Refining an antibody Fv against a response regulator receiver

The target is a response regulator receiver from Bacteroidota, possibly one domain of a larger protein.

Target sequence: MRNLKNLLVDDDEISLMLSEMMFEKDSFFEEPKKFLDGTYALEYLKQDYSDDKTYAIILDINMPLMNGWEFLESIEPFVSAQNTYVFMLSSSSDQSDIEKSNTIDLVKGYFTKPLQTEHLNKIQELINK

Starting Fv: VH: EVQLQQSGAELVRPGSSVKISCKGSGYSFSLAYINWVKQRPGQGLEWIGQIYPSVDLTNYNGKFKGKATLTADKSSSTAYMQLSSLTSEDSAVYFCASFMYIRSERKDFWGQGTSVTVSS VL: DIVLTQSPASLTVSLGQRATISCRASESLRLHRTKVLHWYQQKPGQPPKLLIYRASYLASGIPARFSGSGSRTDFTLTINPVEADDVATYYCQQNYQYPFTFGGGTKLEIK

Here is the predicted structure of the unmutated complex.
Amino acid sequence: MRNLKNLLVDDDEISLMLSEMMFEKDSFFEEPKKFLDGTYALEYLKQDYSDDKTYAIILDINMPLMNGWEFLESIEPFVSAQNTYVFMLSSSSDQSDIEKSNTIDLVKGYFTKPLQTEHLNKIQELINK
Amino acid sequence: EVQLQQSGAELVRPGSSVKISCKGSGYSFSLAYINWVKQRPGQGLEWIGQIYPSVDLTNYNGKFKGKATLTADKSSSTAYMQLSSLTSEDSAVYFCASFMYIRSERKDFWGQGTSVTVSS
Amino acid sequence: DIVLTQSPASLTVSLGQRATISCRASESLRLHRTKVLHWYQQKPGQPPKLLIYRASYLASGIPARFSGSGSRTDFTLTINPVEADDVATYYCQQNYQYPFTFGGGTKLEIK
């Protein structure tokens, strides 16, 4: 999609590499931007964010400096749920995390690691309506 | 093993420019910030700025805007700092450093320092 | 800019005694639940060495006689007992807010 920015945010380099490989196999998505820390992705968005772009953010929950929930709190004041699609990516199906994600307008899905083709198809469906 | 190897000492004239390098190895170079720190002889430490090579995201200390320019070359795993319009105030040791979290533990990796001497 | 004020500027202690170095920030240093104040040791001709991160966590390879405490604006580095190898300059550093800043340093000497 035009002006689609794919961000991968995860403190595990192996997880980032595996997710990147899934995006590279798919002709719809451009090469993702990788961030090993929520604070790095936050600084990128502060500089890059624009209403005429679409953002798909694959967001890990457990990160050492800024966890996924804290990242969401930090971006909420300046991003719009109309052009920003966050997908939580977690190693577990913790019901309390799933329920928490459902209360956040920016969060459009909750995926269990590893990132798979069906997850990318869901992302594409949501972005294209 | 993570290492940051800096270029060698520089003796330069006032008004000129110098470009010093910091080569990273043993980690994914583009996925960690490279920070630059100045230390004048007998003085404390000053943070100059940082670069995140994956997207060339820079943040500068306002004191060094216009003085320092940070770049990175991902293909050679090397970060650069250019200092322009040199004066005697720029004579210092310059460090590059990466502040990483590896398995939730913070680990610092510092270059050995590059001495810049501005002399007529 | 966040100013970090270290005290004392220099400190002379006897071997085996306790050394206490304080760092006061001009603003609270907390990113959500994370304290973003760190302590470094520097010996002449060497780069800084991380001792304590996030106010109280001991960095890998650092002896347990180093410890850190504090929160918000007031932070303390403690060396107990002080050994001859501890002769150095000590800096606090924050990476909560740009620009990142260092304290002015505390020079530790042995009597």

Residues are numbered sequentially along each chain, not by an antibody convention. Every structure and outcome here is computed, and none has been checked by experiment.

In the starting design, heavy-chain Y33, Y52, V55 and L57 cover a target patch built around the aromatic residues F35, Y40 and Y44. Heavy-chain L31 lies against target K34 and L36, and the heavy chain hydrogen-bonds to target E13, Q47 and the K34 backbone. Heavy-chain Y101, in CDR-H3, rests on target P64. Light-chain residues 31 to 34 meet target L65, M66, E70 and S74, while light-chain Y98 leans on target E43. This design is the first lead, and each mutant is built from and compared with the current lead.

1. Heavy-chain V55->S + N59->E. V55 nestles among target K33, F35 and Y44, while N59 only grazes target E43 and Q47. The mutant is far inferior by the score, and no reliable pose emerges. Serine probably gives up nonpolar contact with the rings, and glutamate may be repelled by target E43.

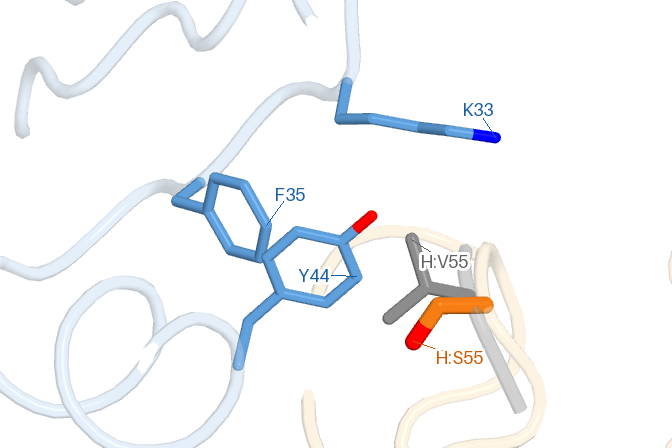
Heavy-chain V55->S overlaid on the lead's pose near target K33, F35 and Y44, with the old side chain gray, the new one orange and target residues blue. The close-ups each come from a single predicted structure, whose polar contacts are dashed; the text counts only contacts that most of the models share.

2. Heavy-chain V55->K + light-chain L31->A. The valine contacts target K33, F35 and Y44, and the leucine contacts target M66. Predicted affinity is much lower, and the Fv's placement is uncertain. Lysine would bring a positive charge beside target K33, while alanine would reach less of the methionine. Either could be responsible.

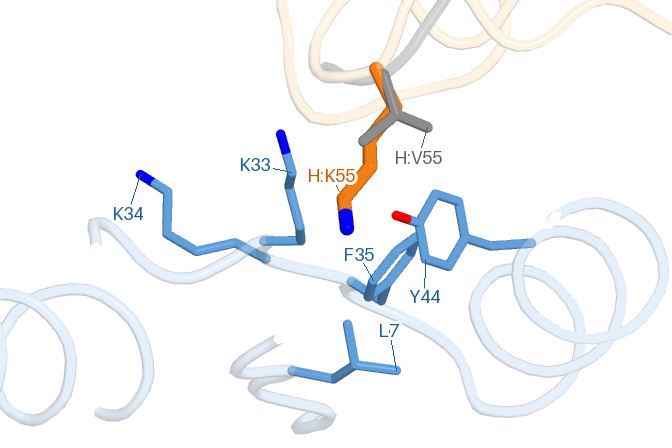
Heavy-chain V55->K overlaid on the lead's pose, with target L7, K33, K34, F35 and Y44.

3. Heavy-chain S104->A + light-chain L31->R. S104 brushes target P64, and L31 rests against target M66. This mutant underperforms in silico, with no trustworthy pose to inspect. Since the serine makes so little contact, the likelier cost is placing a charged arginine against a nonpolar stretch of the target.

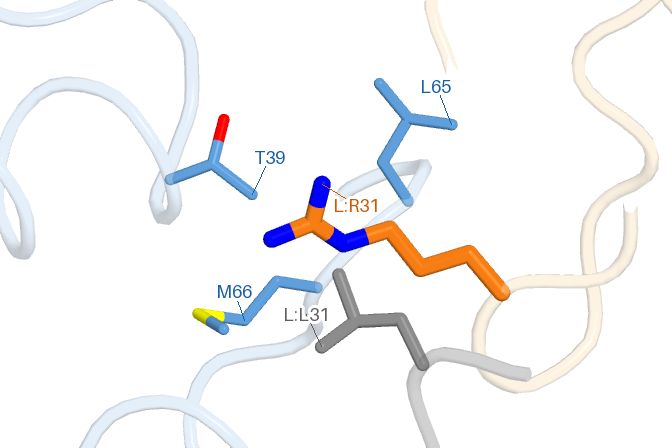
Light-chain L31->R beside target T39, L65 and M66.

4. Heavy-chain S28->T + L57->M. S28 hydrogen-bonds to target E13, and L57 lies along the target helix at E43, Y44 and Q47. The mutant is superior by the score and becomes the current lead. Both new residues keep those contacts, and heavy-chain N59 gains a hydrogen bond to target Q47. Threonine preserves the hydroxyl, and flexible methionine may let its loop settle against the helix, though their contributions cannot be separated.

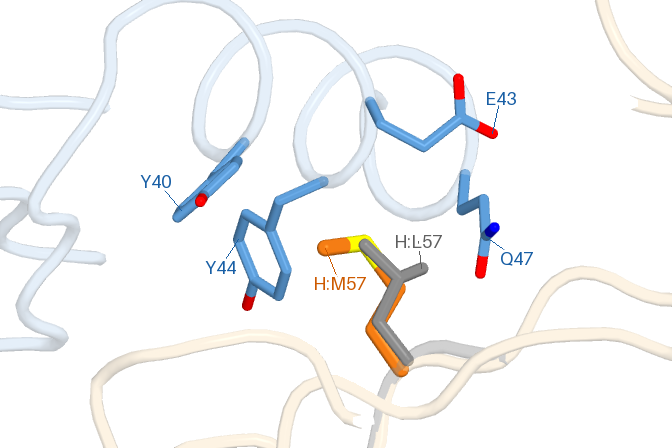
Heavy-chain L57->M with target Y40, E43, Y44 and Q47.

5. Heavy-chain M57->A + light-chain H32->Y. M57 spans target E43, Y44 and Q47, while H32 contacts target E70 and hydrogen-bonds to S74. Predicted affinity falls sharply, and the complex has no dependable arrangement. Alanine probably leaves the helix face uncovered. This pair alone cannot tell us what the tyrosine does.

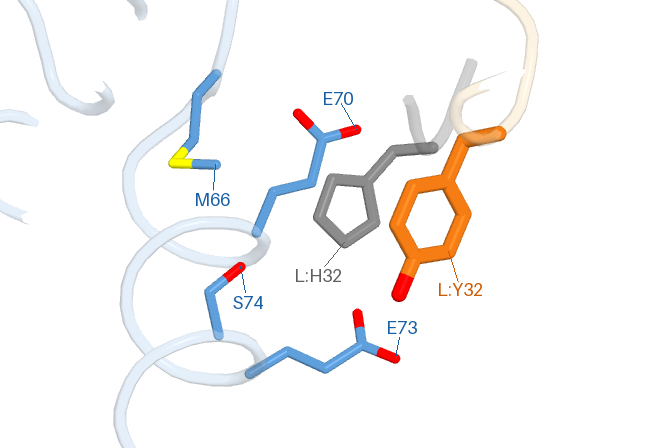
Light-chain H32->Y overlaid on the lead's pose, with target M66, E70, E73 and S74.

6. Heavy-chain Y101->W + light-chain L31->I + light-chain Y98->F. The old residues touch target P64, M66 and E43, respectively. By the score, the result is inferior. Tryptophan reaches both P64 and L65 on the target, and phenylalanine stays against E43, but isoleucine only skims T39, L65 and M66. Looser packing at light-chain position 31, or loss of a tyrosine hydroxyl, may outweigh the larger ring's added contact.

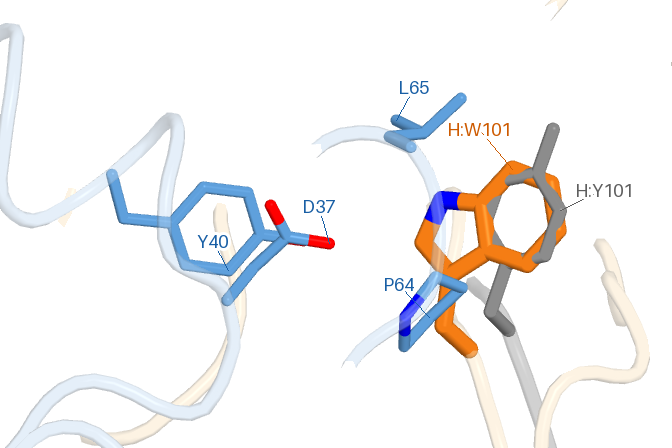
Heavy-chain Y101->W among target D37, Y40, P64 and L65.

7. Heavy-chain L31->R + Y52->H. In the current lead, L31 touches target E13, K34 and L36. Y52 sits against target F35 and Y40 and hydrogen-bonds to the backbone of K34 and L36. The mutant underperforms badly in silico and cannot be placed with confidence. Histidine is probably too short to reproduce the tyrosine's bonds, and arginine may be unwelcome beside target K34.

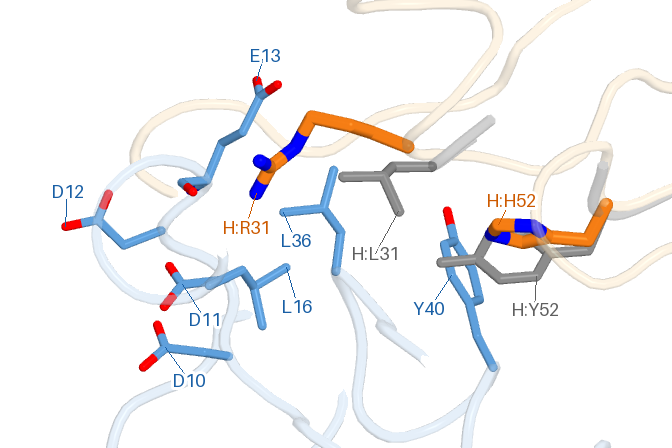
Heavy-chain L31->R + Y52->H overlaid on the lead's pose, with target residues including E13, L16, L36 and Y40.

8. Heavy-chain L31->M + light-chain R54->V. L31 contacts target E13, K34 and L36, whereas R54 has only glancing contact with target P64. Predicted affinity is far lower, and the binding geometry is unresolved. Methionine is still nonpolar, so leucine's particular shape may matter. Alternatively, the arginine may contribute a longer-range attraction to this acidic target.

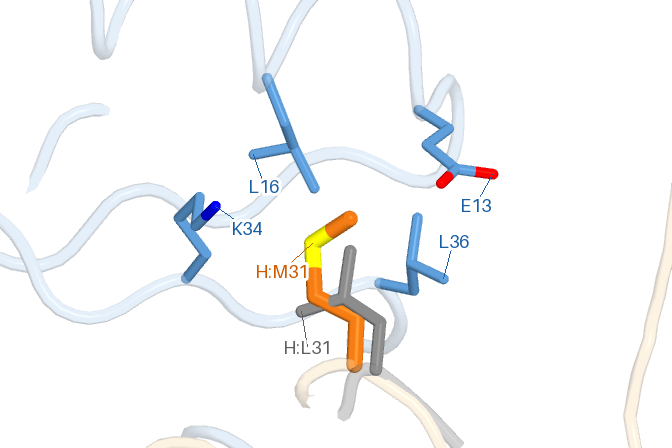
Heavy-chain L31->M with target E13, L16, K34 and L36.

9. Heavy-chain Y101->P + light-chain R33->Y. Y101 rests on target P64, and R33 lightly touches target E70 in the current lead. This pair proves greatly inferior by the score, yielding no convincing pose. Proline removes an aromatic ring and may distort CDR-H3, while losing arginine rules out the salt bridge to E70 seen in the starting design.

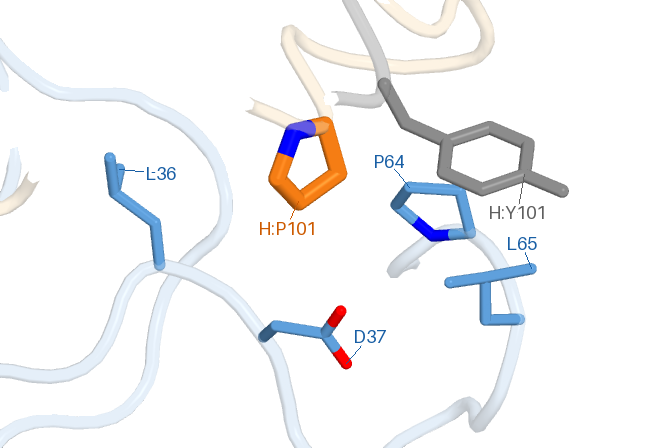
Heavy-chain Y101->P near target L36, D37, P64 and L65.

10. Heavy-chain Y33->R + S104->Q. Y33 lies against target Y40, and S104 just reaches target P64. In silico, the mutant underperforms by a wide margin. Its contacts cannot be read reliably, but a plausible cause is the exchange of ring-against-ring packing for a flexible, charged side chain.

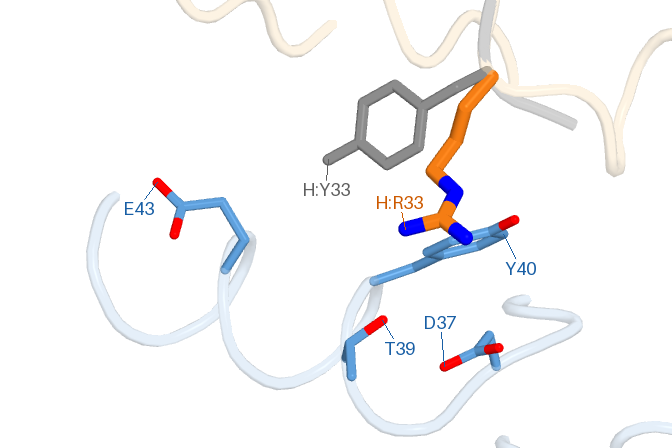
Heavy-chain Y33->R overlaid on the lead's pose, with target D37, T39, Y40 and E43.

11. Heavy-chain S54->D + light-chain H32->Y. S54 grazes target K34, while H32 contacts target E70 and hydrogen-bonds to S74. Predicted affinity is higher, and both changes pass into the current lead. Aspartate now lies against target K34, forming a salt bridge with its side chain and a hydrogen bond with its backbone. Tyrosine keeps the histidine's contacts and adds target M66. The charge pair is an appealing explanation, though either change may help. That tyrosine is accepted here also suggests that heavy-chain M57->A is the main liability in mutant 5.

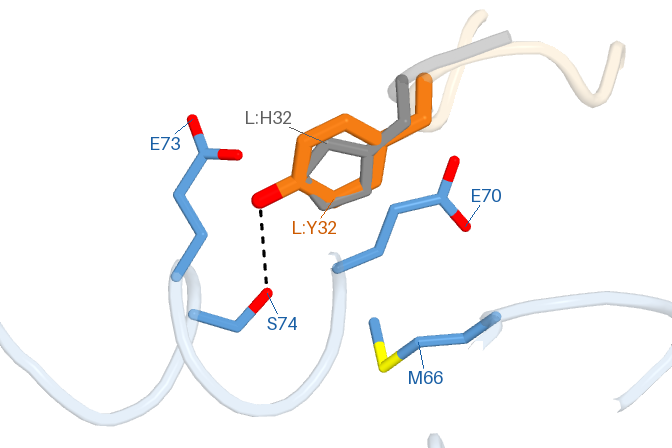
Light-chain H32->Y beside target M66, E70, E73 and S74.

12. Heavy-chain L31->I + Y52->Q + Y101->I. L31 touches target E13, K34 and L36, and Y101 now rests on target L65. Y52 contacts target F35 and Y40 and bonds to the K34 backbone. The mutant is far inferior by the score, with no well-defined pose. Glutamine can hydrogen-bond but offers no aromatic face, and the two isoleucines branch close to the backbone, so all three changes may disturb packing.

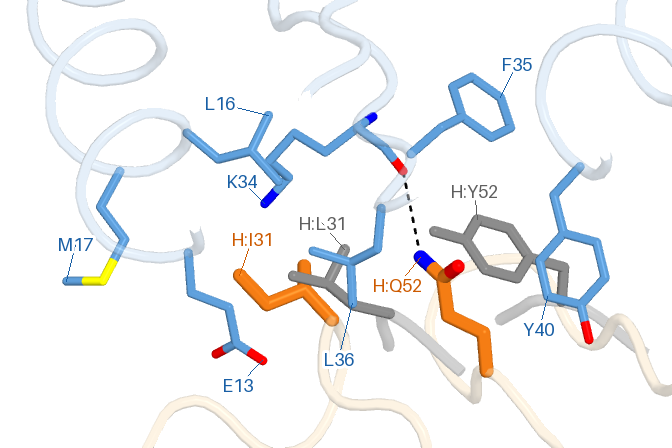
Heavy-chain L31->I + Y52->Q with target residues including E13, K34, F35, L36 and Y40.

13. Heavy-chain L31->V + Y101->F + S104->R. L31 meets target E13, K34 and L36, Y101 meets target L65, and S104 brushes target P64. Computed affinity drops steeply, and the placement is unreliable. Valine may be too short to fill the leucine's space. Arginine, methionine, isoleucine and valine at heavy-chain position 31 all accompany large losses, which points to a preference for leucine, although none is tested alone.

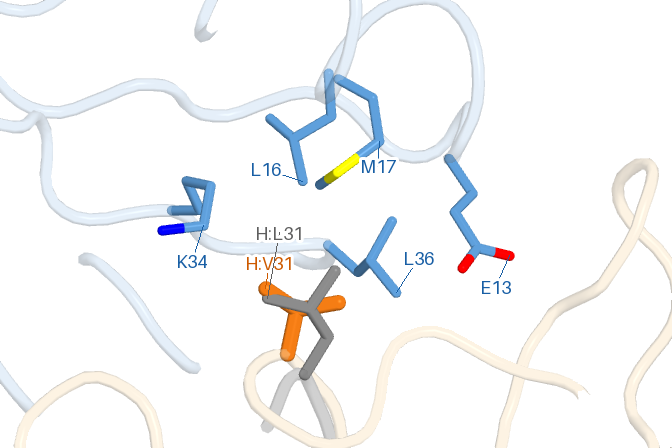
Heavy-chain L31->V with target E13, L16, M17, K34 and L36.

14. Heavy-chain I102->N + heavy-chain D108->T + light-chain T34->A. Neither heavy-chain residue has a persistent target contact, and T34 now only skims target L65. The mutant outperforms the current lead in silico, so all three changes are carried forward. Asparagine makes faint contact with target D37, P64 and L65, threonine stays off the target, and alanine still skims L65. These contacts do not explain the gain. A shift in loop shape, or one less negative charge facing an acidic target, might contribute.

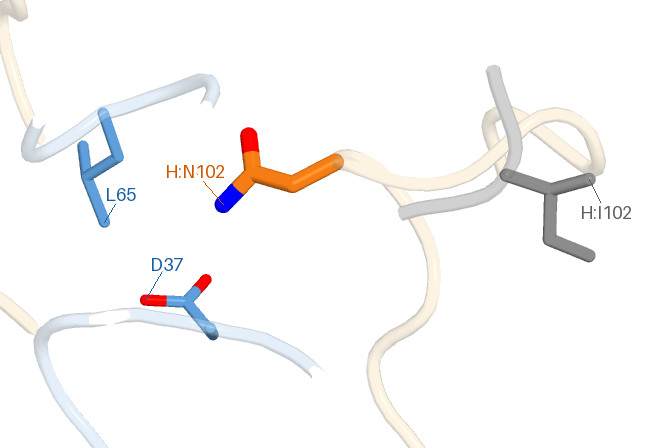
Heavy-chain I102->N near target D37 and L65, with the parent Fv overlaid on the mutant's pose.

15. Light-chain Y32->E + Y98->L. Y32 lies against target E70 and hydrogen-bonds to its backbone and to S74, while Y98 leans on target E43. Predicted affinity is lower. Glutamate makes no lasting contact, leucine scarcely reaches E43, and heavy-chain N59 also loses its packing against E43. Repulsion from target E70 and the removal of two broad rings are likely causes.

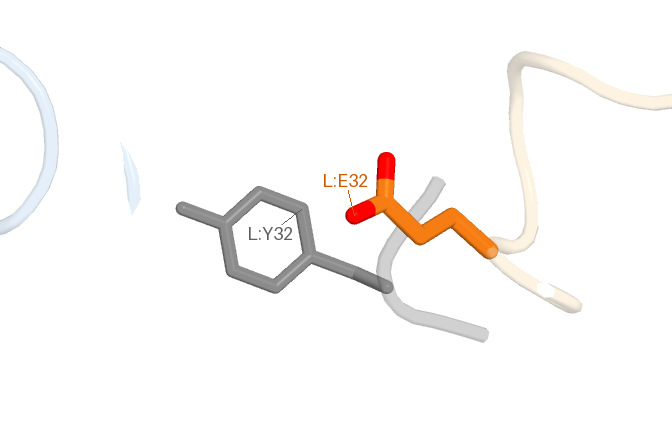
Light-chain Y32->E, with the parent Fv overlaid on the mutant's pose and no target residue near enough to draw.

16. Heavy-chain I34->M + V55->A. I34 has no regular contact with the target, while V55 sits among target K33, F35 and Y44. The mutant comes out inferior by the score. Methionine also stays off the target, and alanine keeps F35 and Y44 but loses K33. Together with mutants 1 and 2, this suggests a site that prefers a nonpolar group of valine's size, though an internal effect of the methionine remains possible.

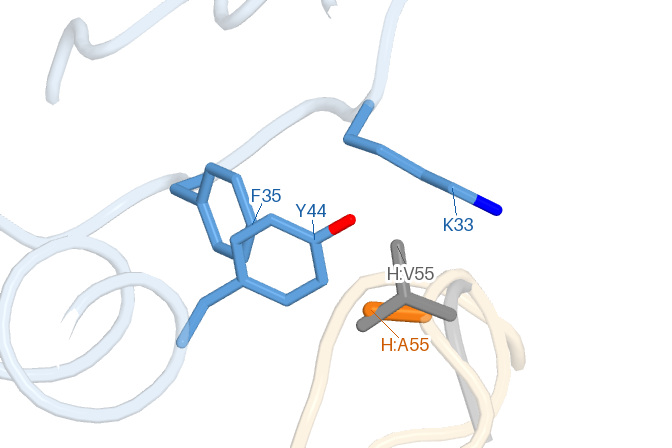
Heavy-chain V55->A with target K33, F35 and Y44.

17. Heavy-chain M100->I + heavy-chain E105->R + light-chain Y98->F. Of the old residues, only Y98 touches the target consistently, at E43. The combination underperforms in silico. Isoleucine makes no stable contact, arginine grazes target E13, and phenylalanine remains against E43, so the contacts offer no clear cause. Light-chain Y98->F also appears in mutant 6, hinting that the hydroxyl is useful.

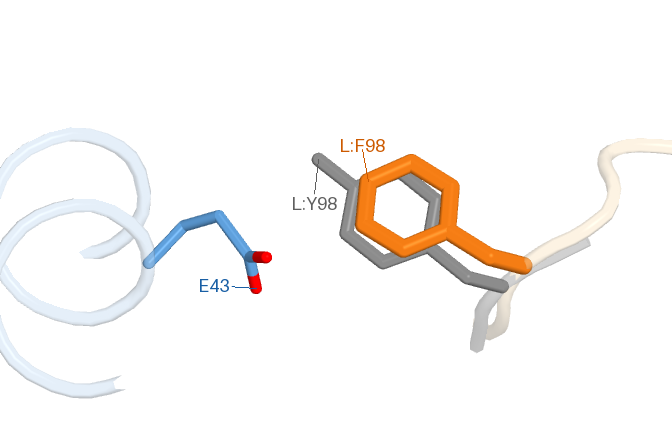
Light-chain Y98->F beside target E43.

The best design overall is mutant 14. It carries heavy-chain S28->T + S54->D + L57->M + I102->N + D108->T and light-chain H32->Y + T34->A. Its predicted affinity is far higher than that of the starting design, and its interface is modelled with confidence.

Final Fv: VH: EVQLQQSGAELVRPGSSVKISCKGSGYTFSLAYINWVKQRPGQGLEWIGQIYPDVDMTNYNGKFKGKATLTADKSSSTAYMQLSSLTSEDSAVYFCASFMYNRSERKTFWGQGTSVTVSS VL: DIVLTQSPASLTVSLGQRATISCRASESLRLYRAKVLHWYQQKPGQPPKLLIYRASYLASGIPARFSGSGSRTDFTLTINPVEADDVATYYCQQNYQYPFTFGGGTKLEIK

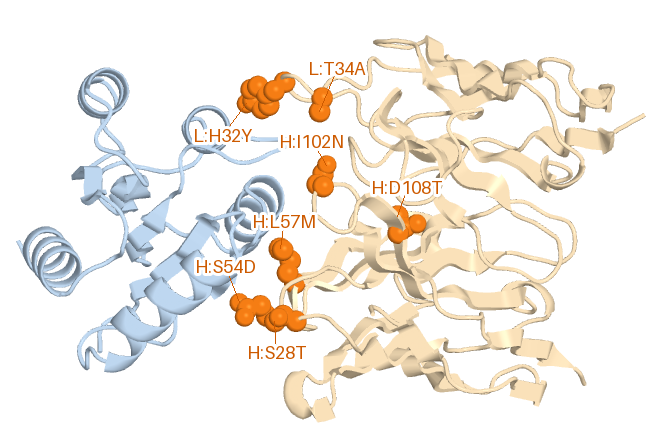
The whole final complex, with the target pale blue, the Fv pale orange and side chains that differ from the start shown as orange spheres.

Against this target, the predictions favor an aromatic and nonpolar heavy-chain core. That means tyrosines at 33 and 52 against target Y40, with Y52 also reaching F35 and the K34 backbone. It also means leucine at 31 against target E13, K34 and L36, valine at 55 against K33, F35 and Y44, and a long nonpolar residue such as methionine at 57 along E43, Y44 and Q47.

Around that core, they favor polar partners matched to the target: a hydroxyl at heavy-chain 28 for E13, aspartate at heavy-chain 54 for K34, and heavy-chain N59 with the T58 backbone for Q47. On the light chain, the preferred set is leucine at 31 by target L65 and M66, tyrosine at 32 for E70 and S74, arginine at 33 for E70, and tyrosine at 98 for E43. CDR-H3 makes little direct contact in the final model, yet changes there accompany both gains and losses.

The predictions disfavor shrinking or charging the nonpolar contacts, replacing the interface tyrosines, reshaping either chain's L31, and placing acids next to target E43 or E70. Because every mutant combines changes, each single-position preference remains an inference.